Engineer: The target is flavin reductase from Actinomycetota: MIEHGPVLPVWLCAGCAAPWPCATRRHELLQEYVASPIALALYMGSYYVSASQDMSWAPAGTLHRRFLGWLR

The starting antibody Fv, with heavy (HC) and light (LC) chains each numbered sequentially, is: VH: QVQLVQSGAEVKKPGASVKVSCKASGYISIYTLFNWMRQAPGQGLEWMGWINTYNLKTTYADKFQGRVTFTLDTSISTAYMELSRLRSDDTAVYYCARLDLASSTGAFDYWGQGTLVTVSS VL: DVVMTQSPLSLPVTLGQPASISCRSSQSFLEDYGKDFLHWYLQKPGQSPQLLIYLVSKRASGVPDRFSGSGSGTDFTLKISRVEAEDVGVYYCMQEPGSLYTFGQGTKLEIK

Structure prediction before any mutation:
Amino acid sequence: MIEHGPVLPVWLCAGCAAPWPCATRRHELLQEYVASPIALALYMGSYYVSASQDMSWAPAGTLHRRFLGWLR
Amino acid sequence: QVQLVQSGAEVKKPGASVKVSCKASGYISIYTLFNWMRQAPGQGLEWMGWINTYNLKTTYADKFQGRVTFTLDTSISTAYMELSRLRSDDTAVYYCARLDLASSTGAFDYWGQGTLVTVSS
Amino acid sequence: DVVMTQSPLSLPVTLGQPASISCRSSQSFLEDYGKDFLHWYLQKPGQSPQLLIYLVSKRASGVPDRFSGSGSGTDFTLKISRVEAEDVGVYYCMQEPGSLYTFGQGTKLEIK
């Protein structure tokens, strides 16, 4: 179990209760995928799709920025 | 159903410490935050912080940082709040409440009955 | 620092009449959370607080439908369509800014 993983359906971080992906998780993922930015985008893209189903009322741009907008 | 039962009222002198317990009965998920609030007489609710069941990490409101310690004994489903160097303005009813990160509410859906702590010189 | 401001702080109401309580946040967290984590609690005299409304508008279990919540972003409202004697108490709004929790000052509802 990833310490800073998402808890559904409200998409809060299991470790720190912040909106997932939290700052800690973003940092971990950027470091883990430093050589593989496309792989990170695919990883986060799958979560973005899942989050869109749980938060269908949210504006699409808001979820996109949250899940994908911090990728480098 | 979840119930939170707190320890009984306490009377303390300034400078002492107090430890309040909060025992949960019923199912408590690993994604539960045990939150602590207080309410001084005639005043509003004040959030003090939480302890996370999943990783035992704590978050404290800035006002209480350095004076409060939250602990959790998962074997008996009991959270503890210890407040040190008590002052007369720490006189309040102290509440525990559950927030289950896996619930659909994102709210404090179960509260303890409260524990009156009186600090008098 | 995030401030939750309730208005009014004291609300005397005649039985059977509507009541309305405002809660305003100093900033919005809708974009961060994907929804407004704004909740209402009722503390009846001599009792612990109890969850009344969660996620702006959803009634907690056992809460009568005369209670309703609305709002978005920074401005939120709790309404009681017909006040009953059992509705007396202090109403608090609460929001979760960045894994911290912040209560409004409370609105004391009394029967006049």

Analyst: All structures and binding outcomes here are computed predictions, not measurements.

Engineer: LC Tyr33 lies against target Leu12 and Pro19, and its backbone hydrogen-bonds to Arg66. With LC Tyr33→Leu alone, would binding stay the same?

Analyst: No, predicted binding decreases, and the start remains the running best. No reliable pose emerges, so I can only infer that this patch prefers an aromatic ring.

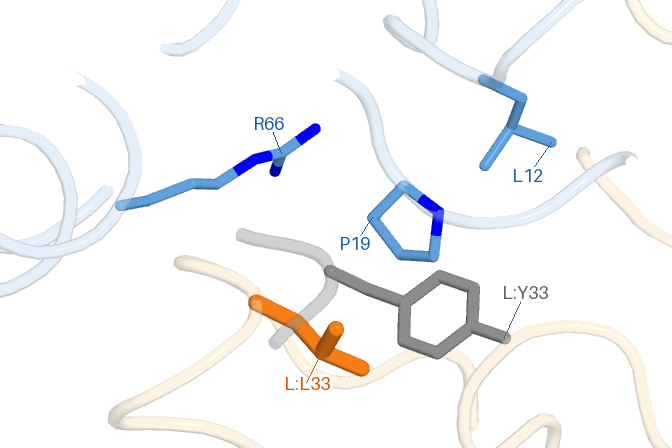
LC Tyr33→Leu, with the old side chain gray, the new one orange, and target Leu12, Pro19 and Arg66 blue. These views use one predicted model apiece and draw its polar contacts as dashes; only those that persist from model to model count as bonds in the text.

Engineer: HC Tyr54 contacts target Met1, Glu3 and Ala14 and hydrogen-bonds to Ile2's backbone, while HC Ser104 grazes Val10. True or false: HC Tyr54→Phe with HC Ser104→Pro outperforms the running best.

Analyst: True in the prediction, and both carry forward. HC Phe54 keeps the packing without the hydrogen bond, so the hydroxyl seems dispensable. HC Pro104 still grazes target Val10 and may stiffen its loop, but neither substitution can be credited alone.

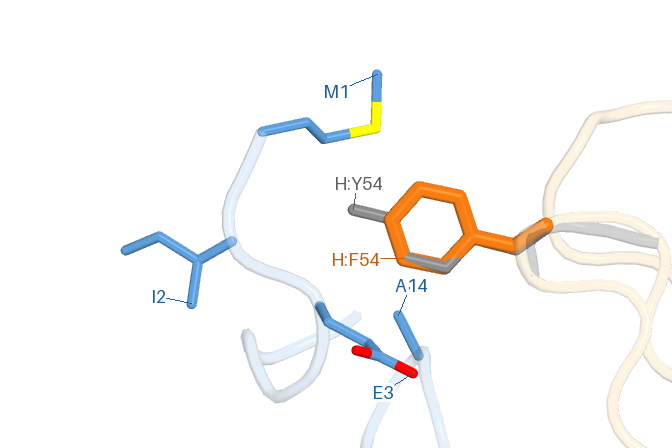
HC Tyr54→Phe beside target Met1, Ile2, Glu3 and Ala14.

Engineer: HC Phe54 has that packing, and LC Asp32 brushes target Pro19 and Arg66. Claim: HC Phe54→Tyr with LC Asp32→Lys binds better. Agree or disagree?

Analyst: Disagree; predicted binding is far worse, with no dependable pose. HC Tyr54 fits the starting complex, so I suspect repulsion between the lysine and target Arg66.

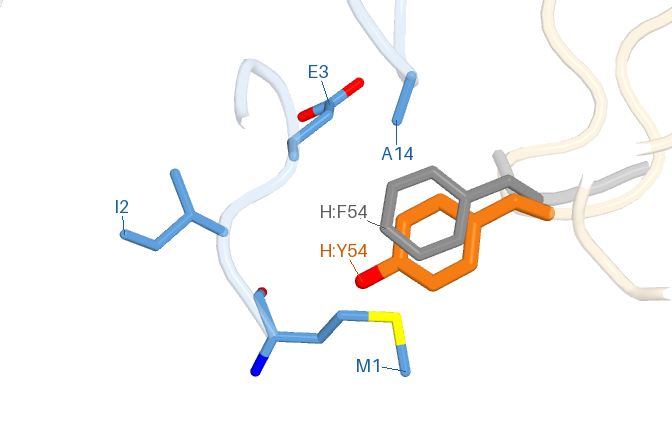
HC Phe54→Tyr, overlaid on the earlier pose, near target Met1, Ile2, Glu3 and Ala14.

Engineer: HC Ser103 skims target Val10, and LC Ser99 skims Cys16. Does HC Ser103→Tyr with LC Ser99→Asp retain, exceed or fall short of the running best's binding?

Analyst: It is predicted to fall far short. Added bulk or charge may be unwelcome, but the pose is too uncertain to say.

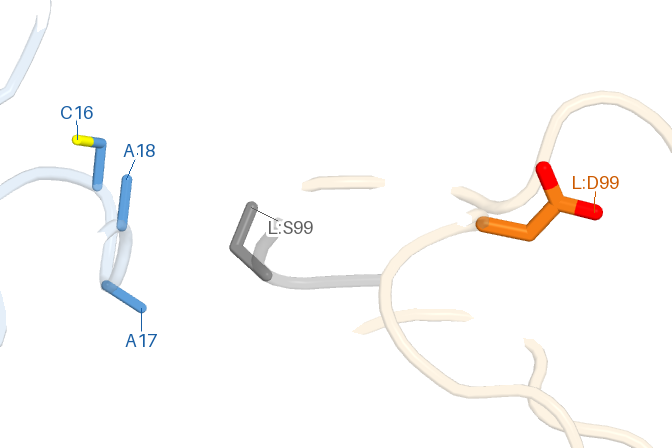
LC Ser99→Asp, overlaid on the earlier pose, near target Cys16, Ala17 and Ala18.

Engineer: HC Asn55 hydrogen-bonds to target Glu3 and Gly15's backbone, and LC Ser99 still skims Cys16. Any binding penalty from HC Asn55→Arg with LC Ser99→Asn?

Analyst: Yes, a large predicted penalty, and no trustworthy pose. Arginine may be too long for asparagine's hydrogen bonds, though either substitution could be responsible.

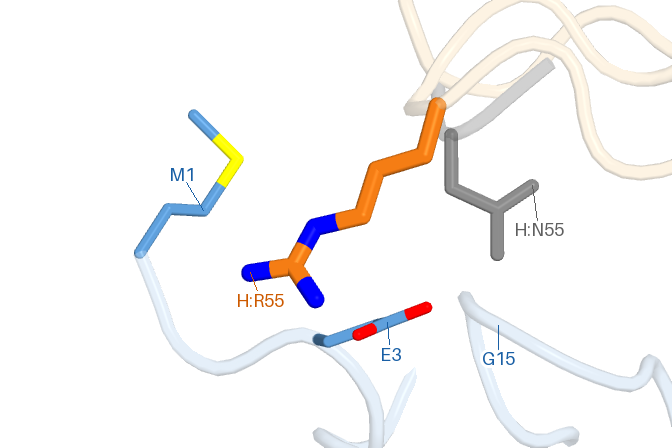
HC Asn55→Arg, overlaid on the earlier pose, near target Met1, Glu3 and Gly15.

Engineer: Neither HC Thr53 nor HC Gly106 touches the target consistently. With HC Thr53→Arg and HC Gly106→Ala, would binding stay the same?

Analyst: No, predicted binding increases, making this the running best. HC Ala106 meets target Val10, and LC Phe37 gains contact with Leu12. The added methyl may fill a hydrophobic gap. HC Arg53 makes no lasting contact, but could help indirectly.

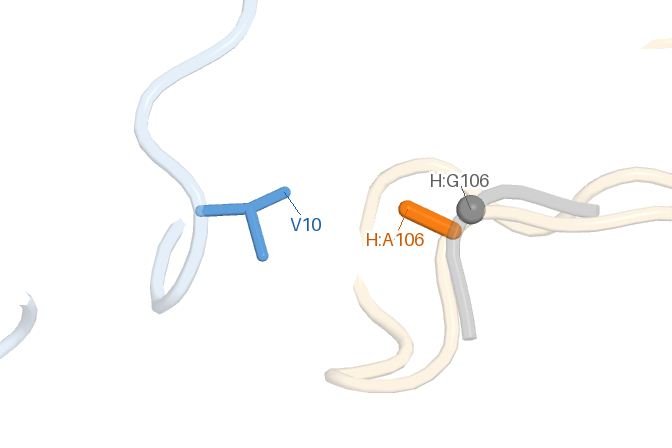
HC Gly106→Ala beside target Val10.

Engineer: HC Leu101 nestles among target Val7, Leu12, Ala14 and Ala17, and HC Pro104 now rests on Pro9. True or false: HC Leu101→Tyr with HC Pro104→Tyr outperforms the running best.

Analyst: False, it is expected to underperform badly. No reliable pose appears; two large rings may overcrowd this nonpolar surface.

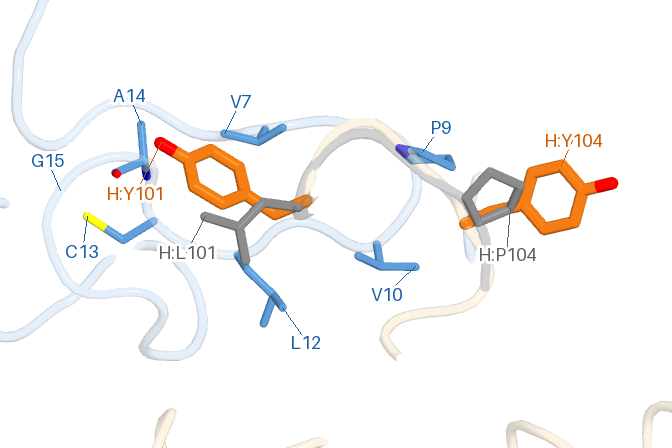
HC Leu101→Tyr and HC Pro104→Tyr, overlaid on the earlier pose, near target Val7, Pro9, Leu12 and Ala14.

Engineer: LC Lys35 lies against target Trp57. Claim: LC Lys35→Gly binds better. Agree or disagree?

Analyst: Agree, predicted binding is far better, and this step becomes the running best. LC Gly35 only brushes target Trp57, Ala58, Pro59 and Thr62. However, LC Leu30 now packs against target Thr62, LC Gly34's backbone hydrogen-bonds to that threonine, and LC Phe37 reaches Trp57, while HC Ile30 loses Met1. Removing the long side chain probably lets the loop settle closer.

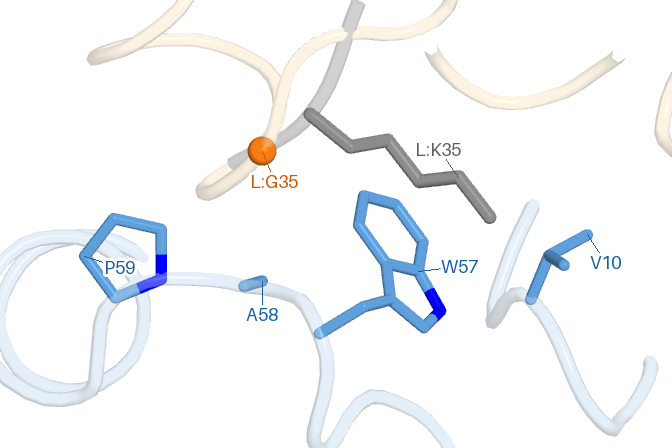
LC Lys35→Gly beside target Val10, Trp57, Ala58 and Pro59.

Engineer: HC Leu33 grazes target Ala17, and HC Trp50 covers Cys16. Does HC Leu33→Tyr with HC Trp50→Lys retain, exceed or fall short of the running best's binding?

Analyst: Modelled binding falls far short. HC Tyr33 packs against target Ala17, but HC Lys50 hardly reaches Cys16 or Ala17. HC Phe54 loses target Ala14, HC Asn55 its Glu3 bond, and HC Pro104 loses Pro9. Trading a broad ring for a charge may unsettle the neighborhood.

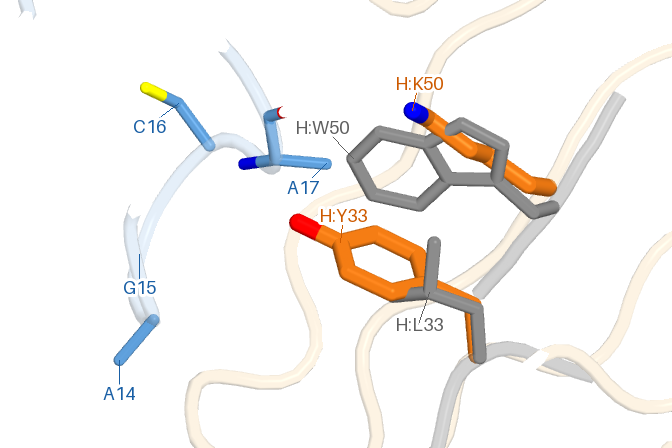
HC Leu33→Tyr and HC Trp50→Lys beside target Ala14 through Ala17.

Engineer: LC Glu31 packs and forms a salt bridge with target Arg65, while LC Gly35 brushes the Trp57 region. Any binding penalty from LC Glu31→Met with LC Gly35→Asn?

Analyst: Yes, a predicted penalty. LC Met31 contacts target Arg65 through packing and a backbone hydrogen bond, without the salt bridge. LC Asn35 meets target Trp57, LC Phe37 trades Trp57 for Pro19, and LC Tyr33 loses Leu12. Lost charge pairing or renewed bulk could explain it.

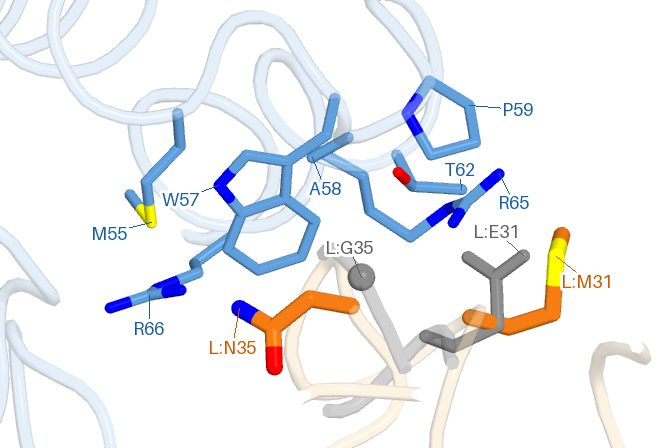
LC Glu31→Met and LC Gly35→Asn beside target Trp57, Thr62 and Arg65.

Engineer: HC Ala102 skims target Val7, Leu8 and Pro9, and LC Gly34's backbone bonds to Thr62. With HC Ala102→Met and LC Gly34→Leu, would binding stay the same?

Analyst: No, computed binding drops sharply. HC Met102 meets target Val7 and LC Leu34 meets Pro19. Despite gains elsewhere, the Thr62 bond, LC Leu30's packing, the Arg65 salt bridge and HC Pro104's packing disappear. The added bulk may displace the LC loop.

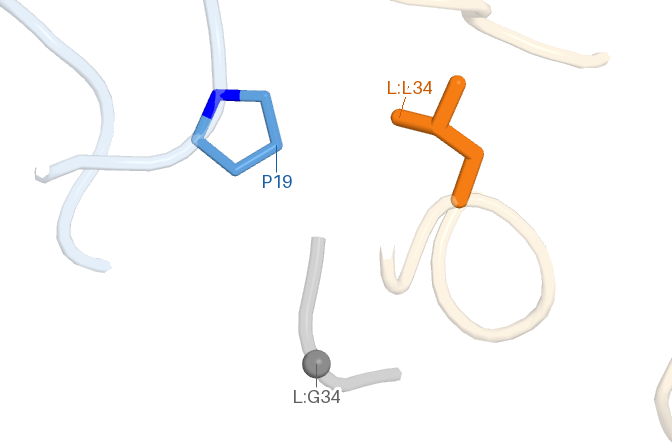
LC Gly34→Leu beside target Pro19, with the old binder overlaid on the new pose.

Engineer: HC Asn52 hydrogen-bonds to the target backbone at Ala14 and Gly15, and LC Tyr33 contacts Leu12, Pro19 and Arg66. True or false: HC Asn52→Gln with LC Tyr33→Phe outperforms the running best.

Analyst: False, it is predicted to do far worse. HC Gln52 bonds only to target Ala14, and LC Phe33 loses Leu12, although LC Phe37 gains Pro19. Even conservative substitutions seem to disturb the fit, though their effects cannot be separated.

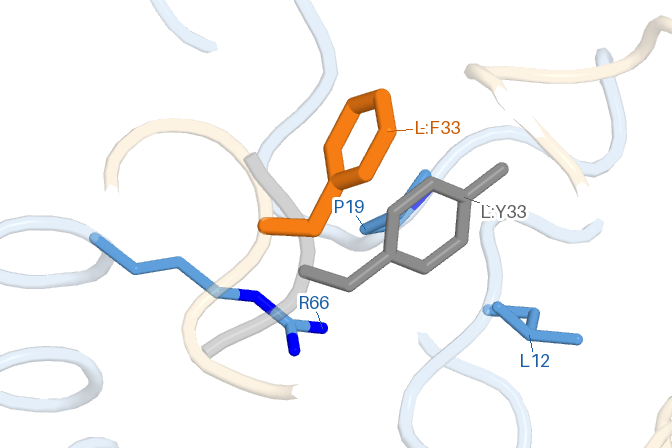
LC Tyr33→Phe beside target Leu12, Pro19 and Arg66.

Engineer: LC Phe37 sits against target Val10, Leu12, Met55 and Trp57. Claim: LC Phe37→Trp binds better. Agree or disagree?

Analyst: Disagree; predicted binding is worse. LC Trp37 exchanges target Met55 for Pro19, and LC Tyr33 loses Leu12. The larger ring probably fits this hydrophobic site less neatly.

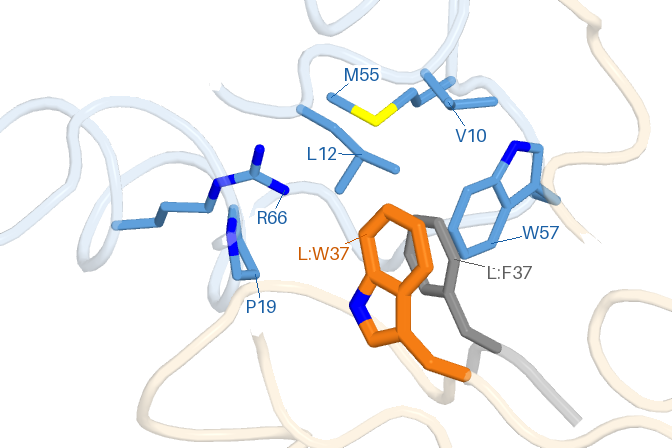
LC Phe37→Trp beside target Val10, Leu12, Pro19, Met55 and Trp57.

Engineer: HC Tyr31 covers target Val7 and Ala14, and HC Phe54 covers Met1, Glu3, Ala14 and Gly15. Does HC Tyr31→Gly with HC Phe54→Met retain, exceed or fall short of the running best's binding?

Analyst: It falls far short in the prediction. HC Gly31 has no stable contact, and HC Met54 keeps only target Ala14. Losing broad aromatic surfaces is the likely cause.

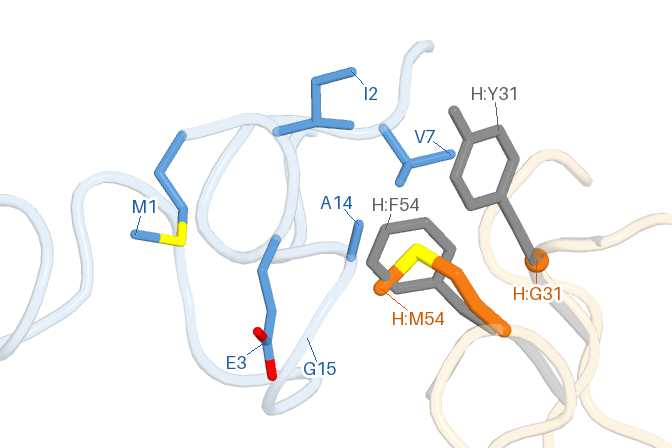
HC Tyr31→Gly and HC Phe54→Met beside target Met1, Glu3, Val7, Ala14 and Gly15.

Engineer: HC Leu33 grazes target Ala17, and HC Asn52 bonds to Ala14 and Gly15. Any binding penalty from HC Leu33→Trp with HC Asn52→Gln?

Analyst: Yes, a large computed penalty. HC Trp33 spans target Gly15 through Ala17, but HC Gln52 merely brushes Ala14 and Gly15. HC Asn55 loses its hydrogen bonds, and HC Phe54 loses target Ala14. Extra packing apparently cannot replace that polar network.

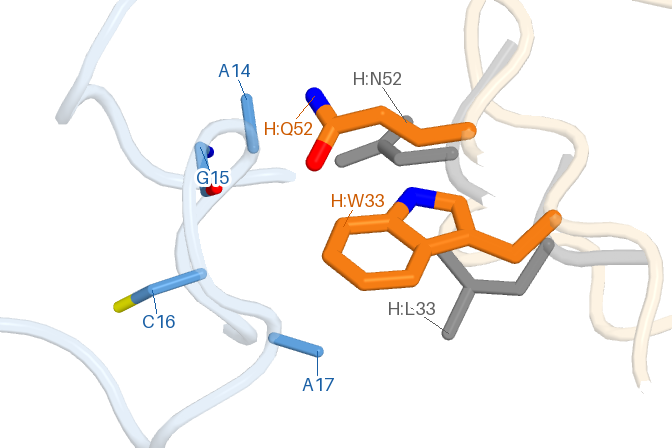
HC Leu33→Trp and HC Asn52→Gln beside target Ala14 through Ala17.

Engineer: HC Leu101 contacts target Val7, Leu12, Ala14 and Ala17, and LC Asp32 brushes Pro19 and Arg66. With HC Leu101→Pro and LC Asp32→Ser, would binding stay the same?

Analyst: No, predicted binding falls steeply. LC Ser32 brushes the same residues, but HC Pro101 loses target Ala14 and Ala17. Despite new packing against target Met1, HC Asn55 loses Glu3, HC Pro104 loses Pro9, and LC Phe37 loses Leu12. Proline may underfill the patch, and the lost negative charge may also matter.

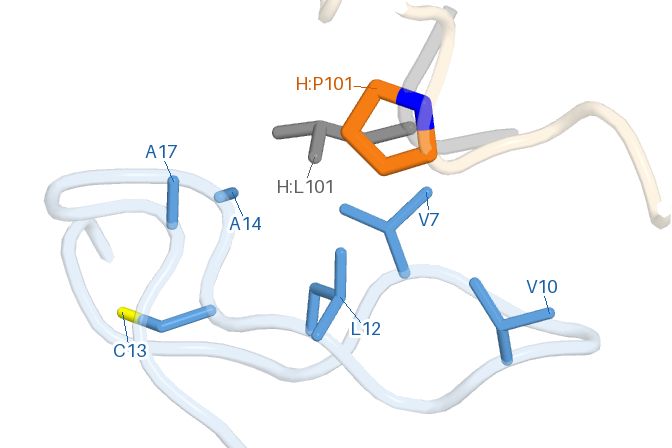
HC Leu101→Pro beside target Val7, Leu12, Ala14 and Ala17.

Engineer: Which design ranks highest overall?

Analyst: The one carrying HC Thr53→Arg, Tyr54→Phe, Ser104→Pro and Gly106→Ala, plus LC Lys35→Gly. It has a confidently modelled interface and far better predicted binding than the start. Its sequence is: VH: QVQLVQSGAEVKKPGASVKVSCKASGYISIYTLFNWMRQAPGQGLEWMGWINRFNLKTTYADKFQGRVTFTLDTSISTAYMELSRLRSDDTAVYYCARLDLASPTAAFDYWGQGTLVTVSS VL: DVVMTQSPLSLPVTLGQPASISCRSSQSFLEDYGGDFLHWYLQKPGQSPQLLIYLVSKRASGVPDRFSGSGSGTDFTLKISRVEAEDVGVYYCMQEPGSLYTFGQGTKLEIK

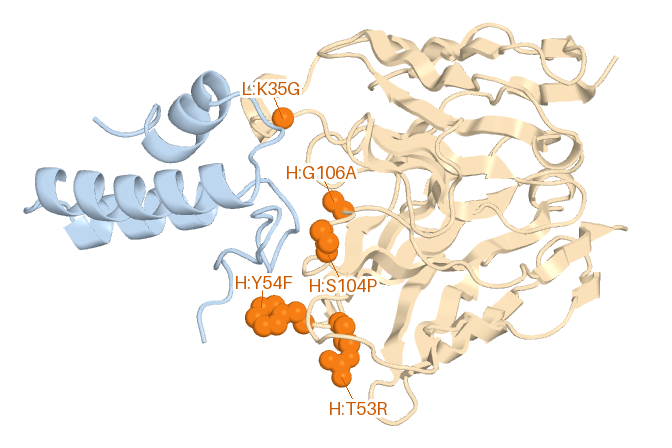
The final complex, with the target pale blue, the binder pale orange, and side chains that differ from the start as orange spheres.

Engineer: What does this target want from a binder?

Analyst: On the HC, the predictions favor aromatics at 31, 50 and 54 against the target's N-terminal loop, and short asparagines at 52 and 55 bonding to its backbone. They favor HC Leu101 in the target's Val7, Leu12, Ala14 and Ala17 patch, with compact HC Pro104 and Ala106 against target Pro9 and Val10.

On the LC, they favor Glu31 opposite target Arg65, Tyr33 over target Leu12 and Pro19, and Phe37 among target Val10, Leu12, Met55 and Trp57. Glycines at LC 34 and 35 appear to let the loop reach target Thr62, with LC Gly35 giving the clearest individual gain.

They disfavor leucine at LC 33, lysine at LC 35 and tryptophan at LC 37. Less certainly, because those substitutions come in pairs, they disfavor lengthening the asparagines, stripping the HC rings, resizing HC Leu101, enlarging HC Leu33 or LC Ser99, and removing the acidic side chains at LC 31 and 32.